A loop proline, neighbored by a tyrosine, marks one part of the binding site on the target, translation initiation factor IF-1 1. The rest combines aliphatic side chains with acidic residues and asparagines. The binder is a helical minibinder of 83 residues.

Target sequence: MSKEDMIELEGVVIEMLPESRFRVRLDNNMEILAYGSGKMKMHRIRVLLGDRVTVEMSPYDLTKGRINFRHPTANPGAGPRPSHHHRR

Starting binder sequence: PSIVELIPEVSGLAGLPLSAEEAARIFQEMVRLGPDFGRLSRAEKREFKKLLVMILFALRRMGAATPEIERQYRDLFRYMAQQ

Predicted structure:
């Protein structure tokens, strides 16, 4: 399936699950199961509760997706970043 | 409206509550204009697909995604994948 067939939607991680799985609430309030990409694991990018993420989904299976990007947080009262020292 | 004009109209509705009837009407309009999908730019194609998915999600959440709507969605995506 070509990249042009995939859909990218944004949401927020609302639950962390075993085996690098996450529950993500999309901007349309739907909840989906998402998993971390191998590239993010290779670059040691940790996805945490409350992170804003982009989820890549197949239009033929909208029940799950792959997290391919973690958006930087501008969280109020931000302390030390919880992420690794991976720079963007 | 043409398929190009539909994109910003539907996008402008993204933050608004829709009734099941409104969401279904938008869905049917997107399906009706689907044959013109190939005329869209790459960016417009990407946005149209995203909007179609978001409308389907809304219909499912409201219990309004009938078997016919699900079939039309599947057929439209299959067609768009060939463009």
């Amino acid at each position: 399936m070509s990249k042009e067939d995939m859909i990218e939607l944004e949401g927020v991680v609302i639950e962390m699950l075993p085996e690098s799985r996450f529950r993500v609430r999309l901007d349309n309030n739907m909840e989906i199961l998402a998993y971390g990409s191998g590239k993010m694991k290779m670059h040691r990018i940790r996805v945490l509760l409350g992170d804003r993420v982009t989820v890549e989904m197949s239009p033929y299976d909208l029940t799950k997706g792959r997290i391919n990007f973690r958006h930087p947080t501008a969280n109020p009262g931000a302390g030390p970043r919880p992420s690794h020292h991976h720079r963007r | 409206p043409s398929i190009v004009e539909l994109i910003p109209e539907v996008s402008g509705l993204a933050g608004l509550p829709l009734s099941a009837e409104e969401a279904a009407r938008i869905f049917q309009e997107m399906v009706r204009l689907g044959p013109d999908f190939g005329r869209l730019s790459r960016a417009e194609k990407r946005e149209f697909k995203k909007l179609l998915v978001m409308i389907l999600f809304a219909l499912r959440r409201m219990g309004a995604a009938t078997p016919e709507i699900e079939r039309q969605y599947r057929d439209l995506f299959r067609y768009m994948a060939q463009q």

Initially, binder helix 3 lies against target I7, L9, L26, M30 and L62, while helix 4 meets target P59 and Y60. All structures and outcomes described here come from computation, and none from experiment. Each mutant is made from, and compared with, the best design so far, called the template.

## Mutant 1: A14I and F57M

Together, A14I and F57M give a predicted gain in binding. In a binder loop, A14 has no stable partner, whereas I14 reaches target N28. On helix 3, F57 touches target L26, N28, M30 and L62, and the methionine keeps only L26 in this model. Binder K50 also picks up target E8. Neither change can be credited separately, and both enter the template.

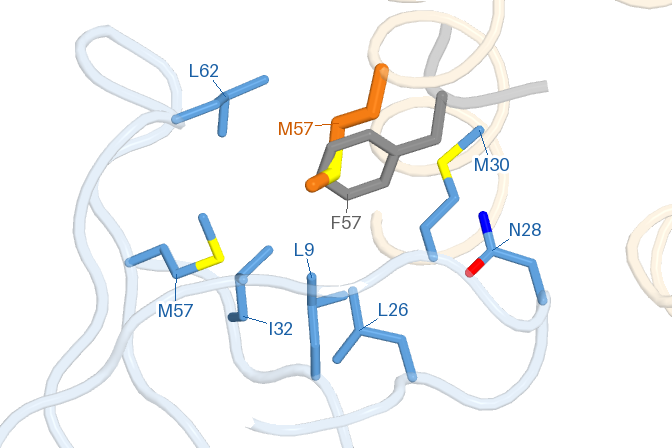
F57M, with the old side chain in gray, the new one in orange and target residues, including L26, N28, M30 and L62, in blue. Here and below, any dashes link polar atoms that lie close in one sampled model; the text follows the consensus of the predictions, so the two can differ.

## Mutant 2: A58L and Y73M

Predicted binding is about the same with A58L and Y73M. On helix 3, A58 only grazes target M30, while leucine rests against N28 and M30. On helix 4, methionine gives up both the packing of Y73 on target P59 and its hydrogen bond to that backbone. A gain and a loss may cancel here. Neither change is kept.

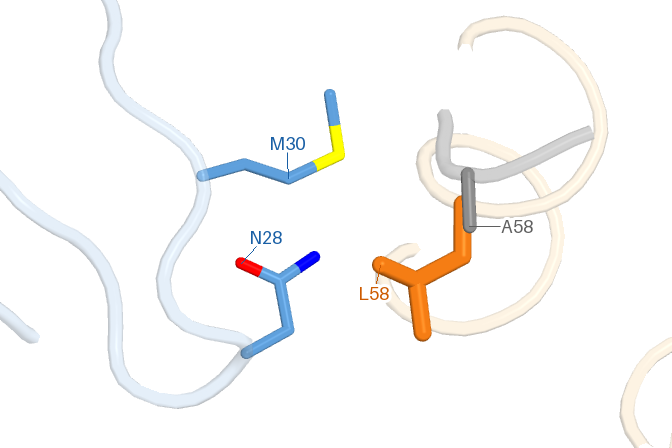
A58L beside target N28 and M30.

## Mutant 3: M57V and F77W

The pair M57V and F77W is predicted to impair binding. The shorter valine trades target L26 for L62, and binder K50 leaves target E8. On helix 4, tryptophan retains the contacts of F77 with target I7 and P59, adds D5 and Y60, and hydrogen-bonds to D5. Despite this wider reach, either change could be responsible, and the template stands.

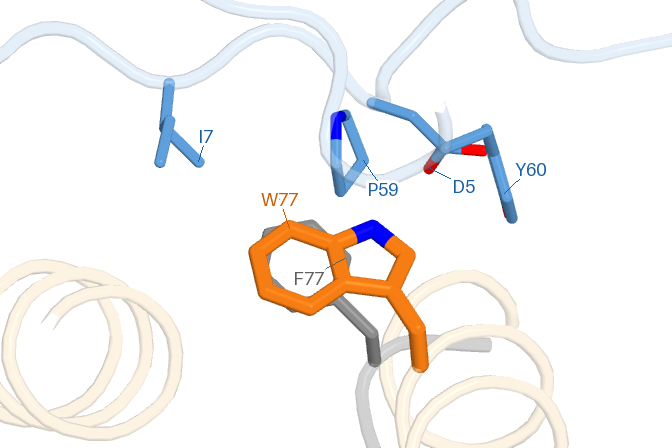
F77W with target D5, I7, P59 and Y60.

## Mutant 4: R61H

With R61H, predicted binding is stronger. Both side chains lie against target M30 from helix 3, so the contacts do not explain the difference. A compact ring may settle against methionine at less cost than a long, flexible, charged chain. H61 is carried forward.

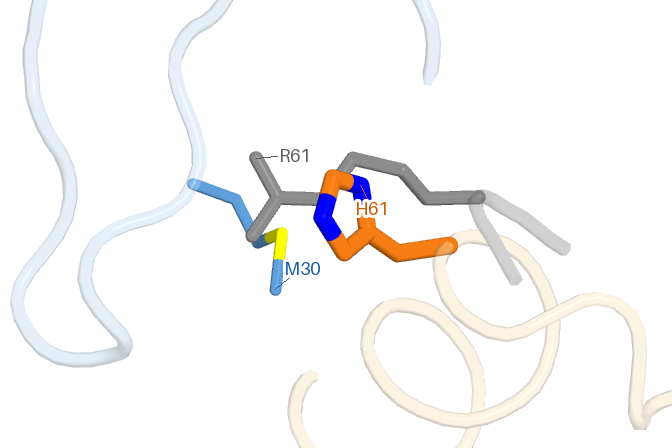
R61H next to target M30.

## Mutant 5: M54L and F77L

M54L with F77L leaves predicted binding essentially unchanged. On helix 3, L54 keeps the methionine's contacts with target L9 and N28, and its backbone hydrogen-bonds to N28. Binder L77 holds target P59 but exchanges I7 for Y60. Elsewhere, binder I14 gains target D27, and binder Y73 stops packing against target P59. The template is retained.

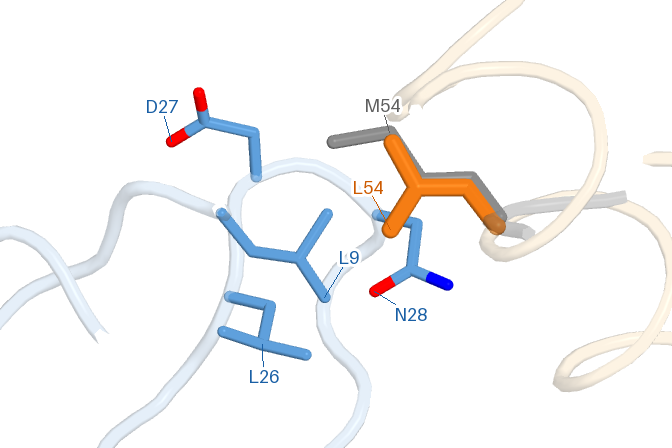
M54L among target L9, L26, D27 and N28.

## Mutant 6: H61V and F77M

Combining H61V and F77M produces a large predicted loss. Valine still touches target M30, as histidine does, and methionine preserves the contacts of F77 with target I7 and P59. The unchanged partners offer no explanation, and the pair is dropped.

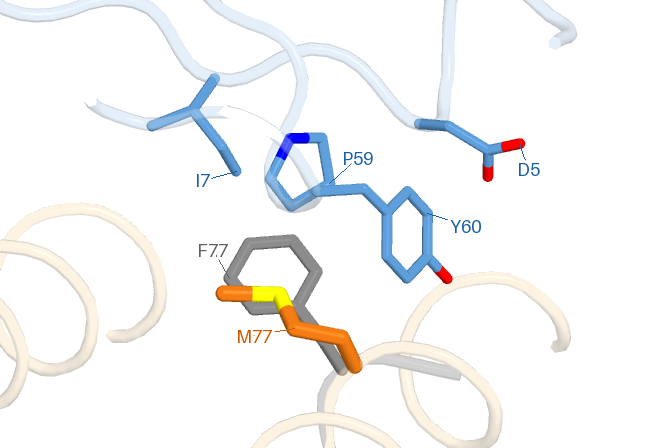
F77M with target D5, I7, P59 and Y60.

## Mutant 7: A81K

A81K makes no appreciable difference to predicted binding. The alanine on helix 4 scarcely reaches target D5, whereas lysine lies against it and forms a salt bridge. The cost of removing water from the charges and ordering the lysine may offset their attraction. The template keeps A81.

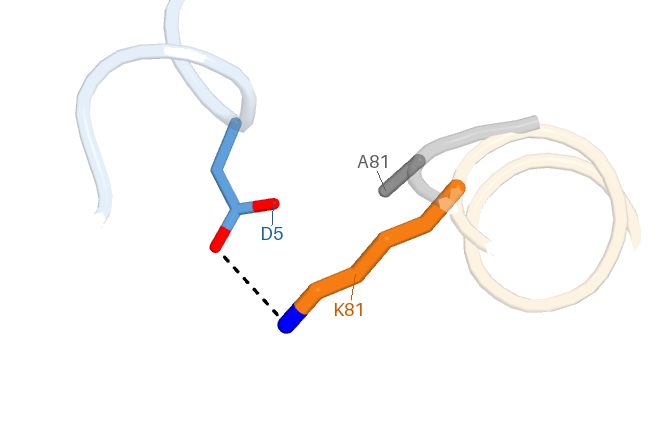
A81K beside target D5.

## Mutant 8: F77M

On its own, F77M is predicted to be neutral. Methionine stays on target P59 and loses I7, which suggests that this I7 contact is dispensable. The result also points to H61V, alone or in combination, as the source of the loss in mutant 6. F77 remains in the template.

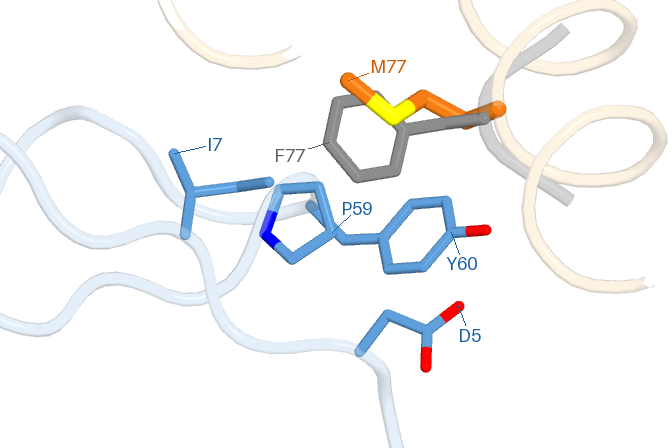
F77M as a single change, near target D5, I7, P59 and Y60.

## Mutant 9: F77L

Predicted binding holds level with F77L. As in mutant 5, leucine keeps target P59 and touches Y60 in place of I7. An aromatic ring therefore seems unnecessary at binder position 77, but the change is not adopted.

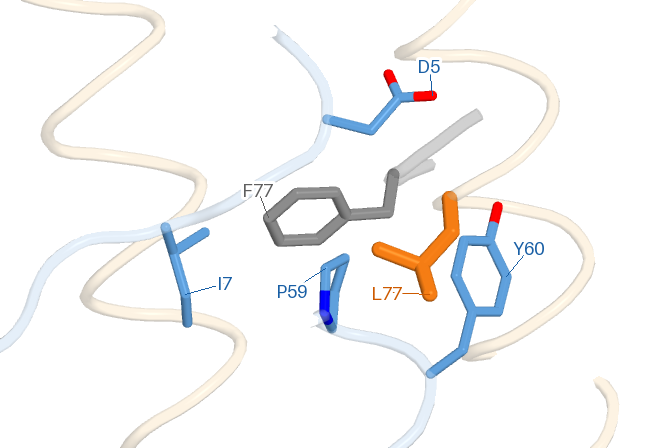
F77L with target D5, I7, P59 and Y60.

## Mutant 10: V53F and F77L

When V53F accompanies F77L, predicted binding is weaker. On helix 3, V53 sits against target I7 and L62, and phenylalanine extends to target L9, M57 and P59 as well. Binder K50 gains target I7, binder L56 and R60 gain target L62, and L77 behaves as before. Since F77L alone is neutral, V53F is the likely cause, perhaps because its bulk forces the helix into a less favorable seating. The template stays as it is.

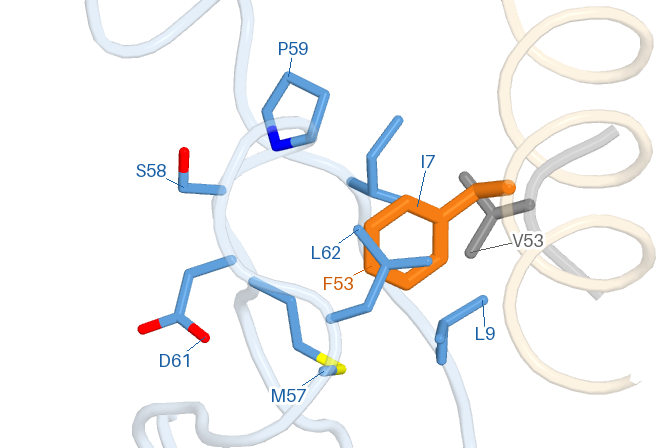
V53F amid target residues including I7, L9, M57, P59 and L62.

## Mutant 11: I14L and Y73V

I14L and Y73V are predicted to impair binding severely. Unlike I14, which rests on target N28, leucine only brushes D27 and N28, and the backbone of binder G15 loses a hydrogen bond to target N29. Binder V73 makes neither of the tyrosine's contacts with target P59. With two regions disturbed at once, the loss cannot be apportioned, and both changes are discarded.

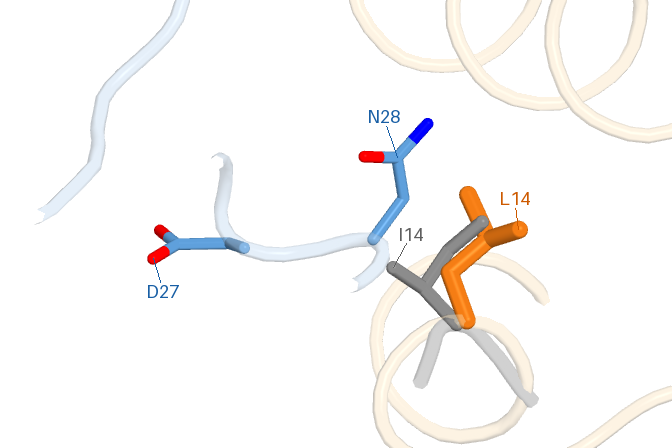
I14L near target D27 and N28.

## Mutant 12: M57W

M57W brings a large predicted loss. In the current template, binder M57 touches target L26, M30 and L62. Tryptophan keeps the first two but leaves L62 for I32 and the target's own M57. Binder I14 and G15 also lose their hold on target N28 and N29, suggesting that the large ring displaces the binder loop. The change is not kept.

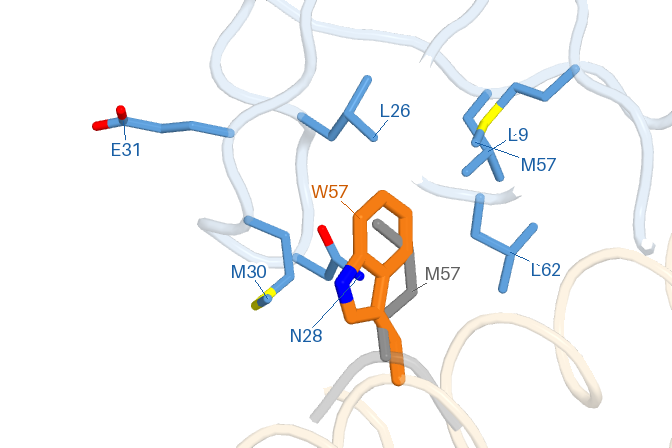
M57W surrounded by target residues including L26, M30, M57 and L62.

## Mutant 13: M57L

M57L is predicted to improve binding. Leucine retains target M30 and L62 and releases L26. Binder M54 gains target D27 and binder A58 gains target M30, although the bond from binder G15 to target N29 is lost. A compact, less flexible aliphatic side chain may let helix 3 fit more snugly. L57 joins the template.

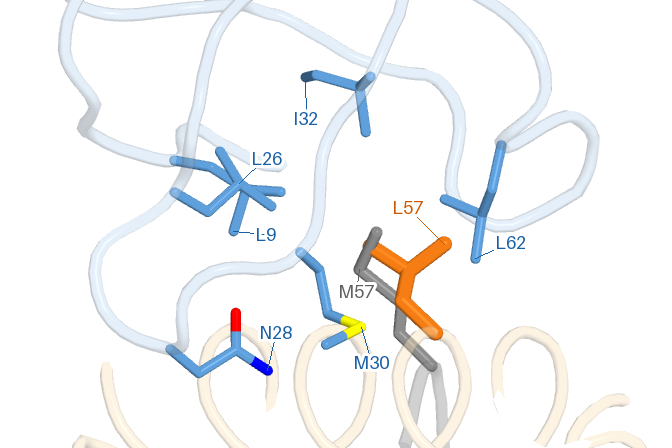
M57L with target residues including L26, M30 and L62.

## Mutant 14: A23R and F77I

Predicted binding is much weaker with A23R and F77I. Position 23, on helix 2, has no lasting target contact with either residue. Binder I77 keeps target P59 and Y60 but loses I7, and binder R42 gains a salt bridge to target E4. Leucine at 77 makes the same contacts without penalty, so these do not explain the loss. Isoleucine's β-branching in a helix, or an effect of R23 on the fold, might. Neither change is retained.

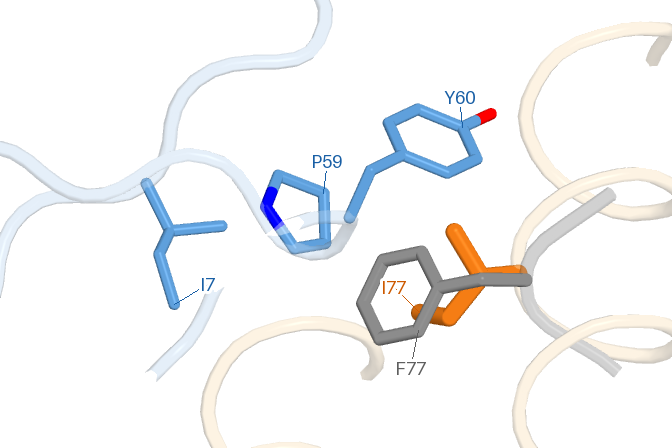
F77I beside target I7, P59 and Y60.

## Mutant 15: K50S and A58P

K50S and A58P together yield a predicted gain. On helix 3, K50 lies against target L9, whereas serine hydrogen-bonds to the backbone of target E8, a strand position that may suit a short polar side chain. Proline keeps the alanine's contact with target M30. Binder I14 gains target D27, binder M54 regains target L9, and the bond from binder G15 to target N29 returns. The changes are not tested apart, and both pass into the template.

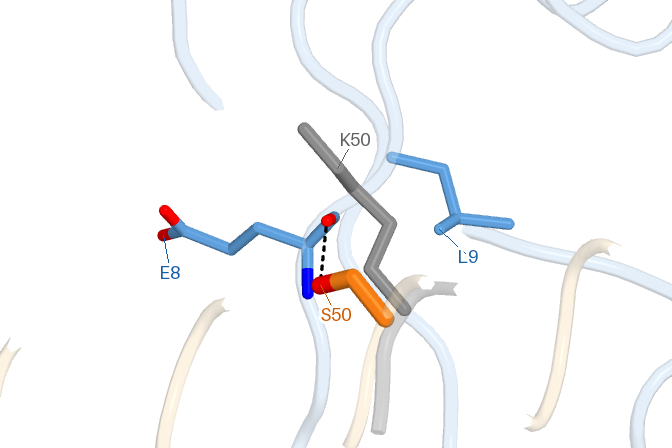
K50S next to target E8 and L9.

## Mutant 16: I14N

I14N results in a predicted loss. Asparagine touches target D27 and N28 just as isoleucine does, and binder G15 even adds a backbone-to-backbone hydrogen bond with target D27. The contacts thus leave the loss unexplained, though isoleucine's particular shape and nonpolar surface may support the loop better. I14 stays.

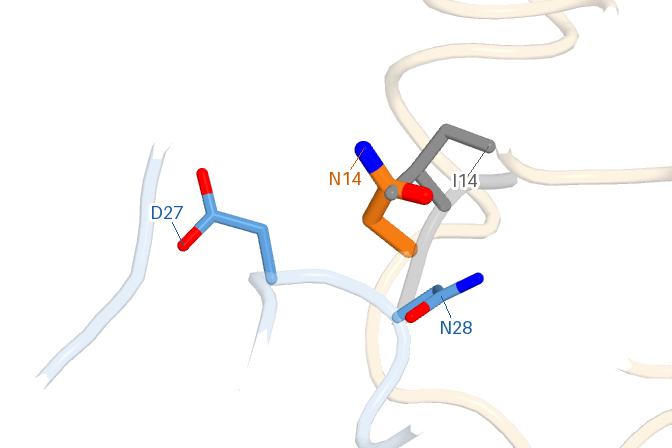
I14N with target D27 and N28.

## Mutant 17: S50H and Y73N

With S50H and Y73N, predicted binding is far weaker. In the template, S50 and Y73 hydrogen-bond to the target backbone at E8 and P59, respectively. The mutant cannot be placed reliably on the target, so its contacts are unknown and neither change can be singled out. Both are set aside.

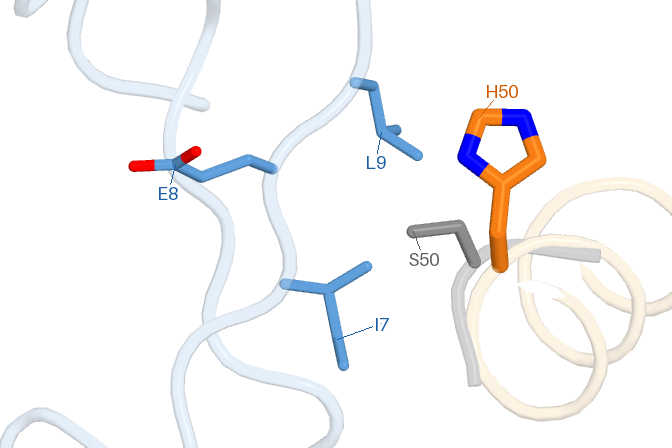
S50H with target I7, E8 and L9.

## Mutant 18: Y73S

The single change Y73S is predicted to impair binding. Serine loses both the packing and the hydrogen bond at target P59, presumably being too short to reach. A new hydrogen bond from binder K49 to the backbone of target E4 does not make up the difference. The neutral result of mutant 2 may therefore reflect compensation by A58L or better tolerance of methionine. Y73 is retained.

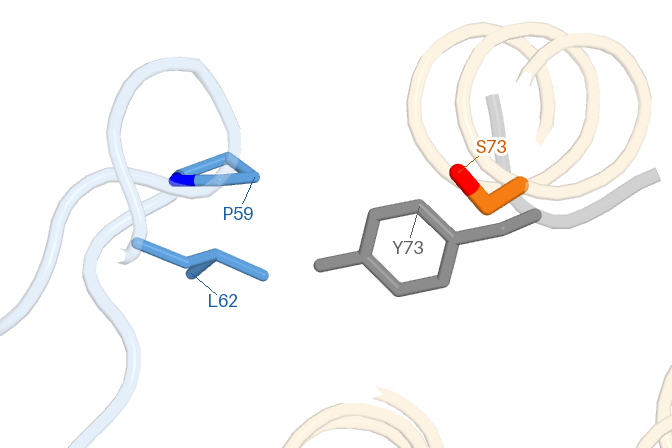
Y73S near target P59 and L62.

## The final template and what the predictions favor

The best design is mutant 15, which carries A14I, K50S, F57L, A58P and R61H. Its predicted binding is far stronger than that of the starting design, and its interface is modelled with confidence.

Final binder sequence: PSIVELIPEVSGLIGLPLSAEEAARIFQEMVRLGPDFGRLSRAEKREFKSLLVMILLPLRHMGAATPEIERQYRDLFRYMAQQ

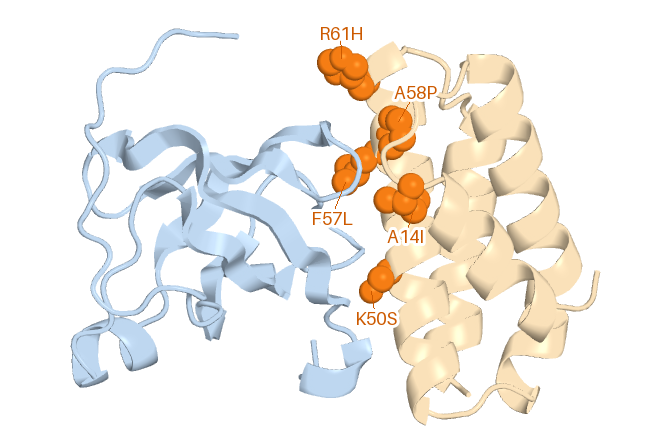
The final complex, with the target in pale blue, the binder in pale orange and side chains that differ from the start as orange spheres.

The predictions favor moderately sized hydrophobic side chains along helix 3: binder V53 on target I7 and L62, binder M54 on target L9 and N28, and binder L57 on target M30 and L62. Histidine is preferred at binder position 61, against target M30. Binder S50, bonded to the target E8 backbone, is favored jointly with binder P58.

Around this core, the models prefer isoleucine at binder position 14, against target D27 and N28, and tyrosine at 73, which both covers target P59 and bonds to its backbone. Binder position 77 accepts phenylalanine, leucine or methionine. The predictions argue against tryptophan at 57, asparagine at 14 and serine at 73 and, on evidence from paired changes, probably phenylalanine at 53 and valine at 61. Extra contacts, including a salt bridge to target D5, do not by themselves make predicted binding stronger.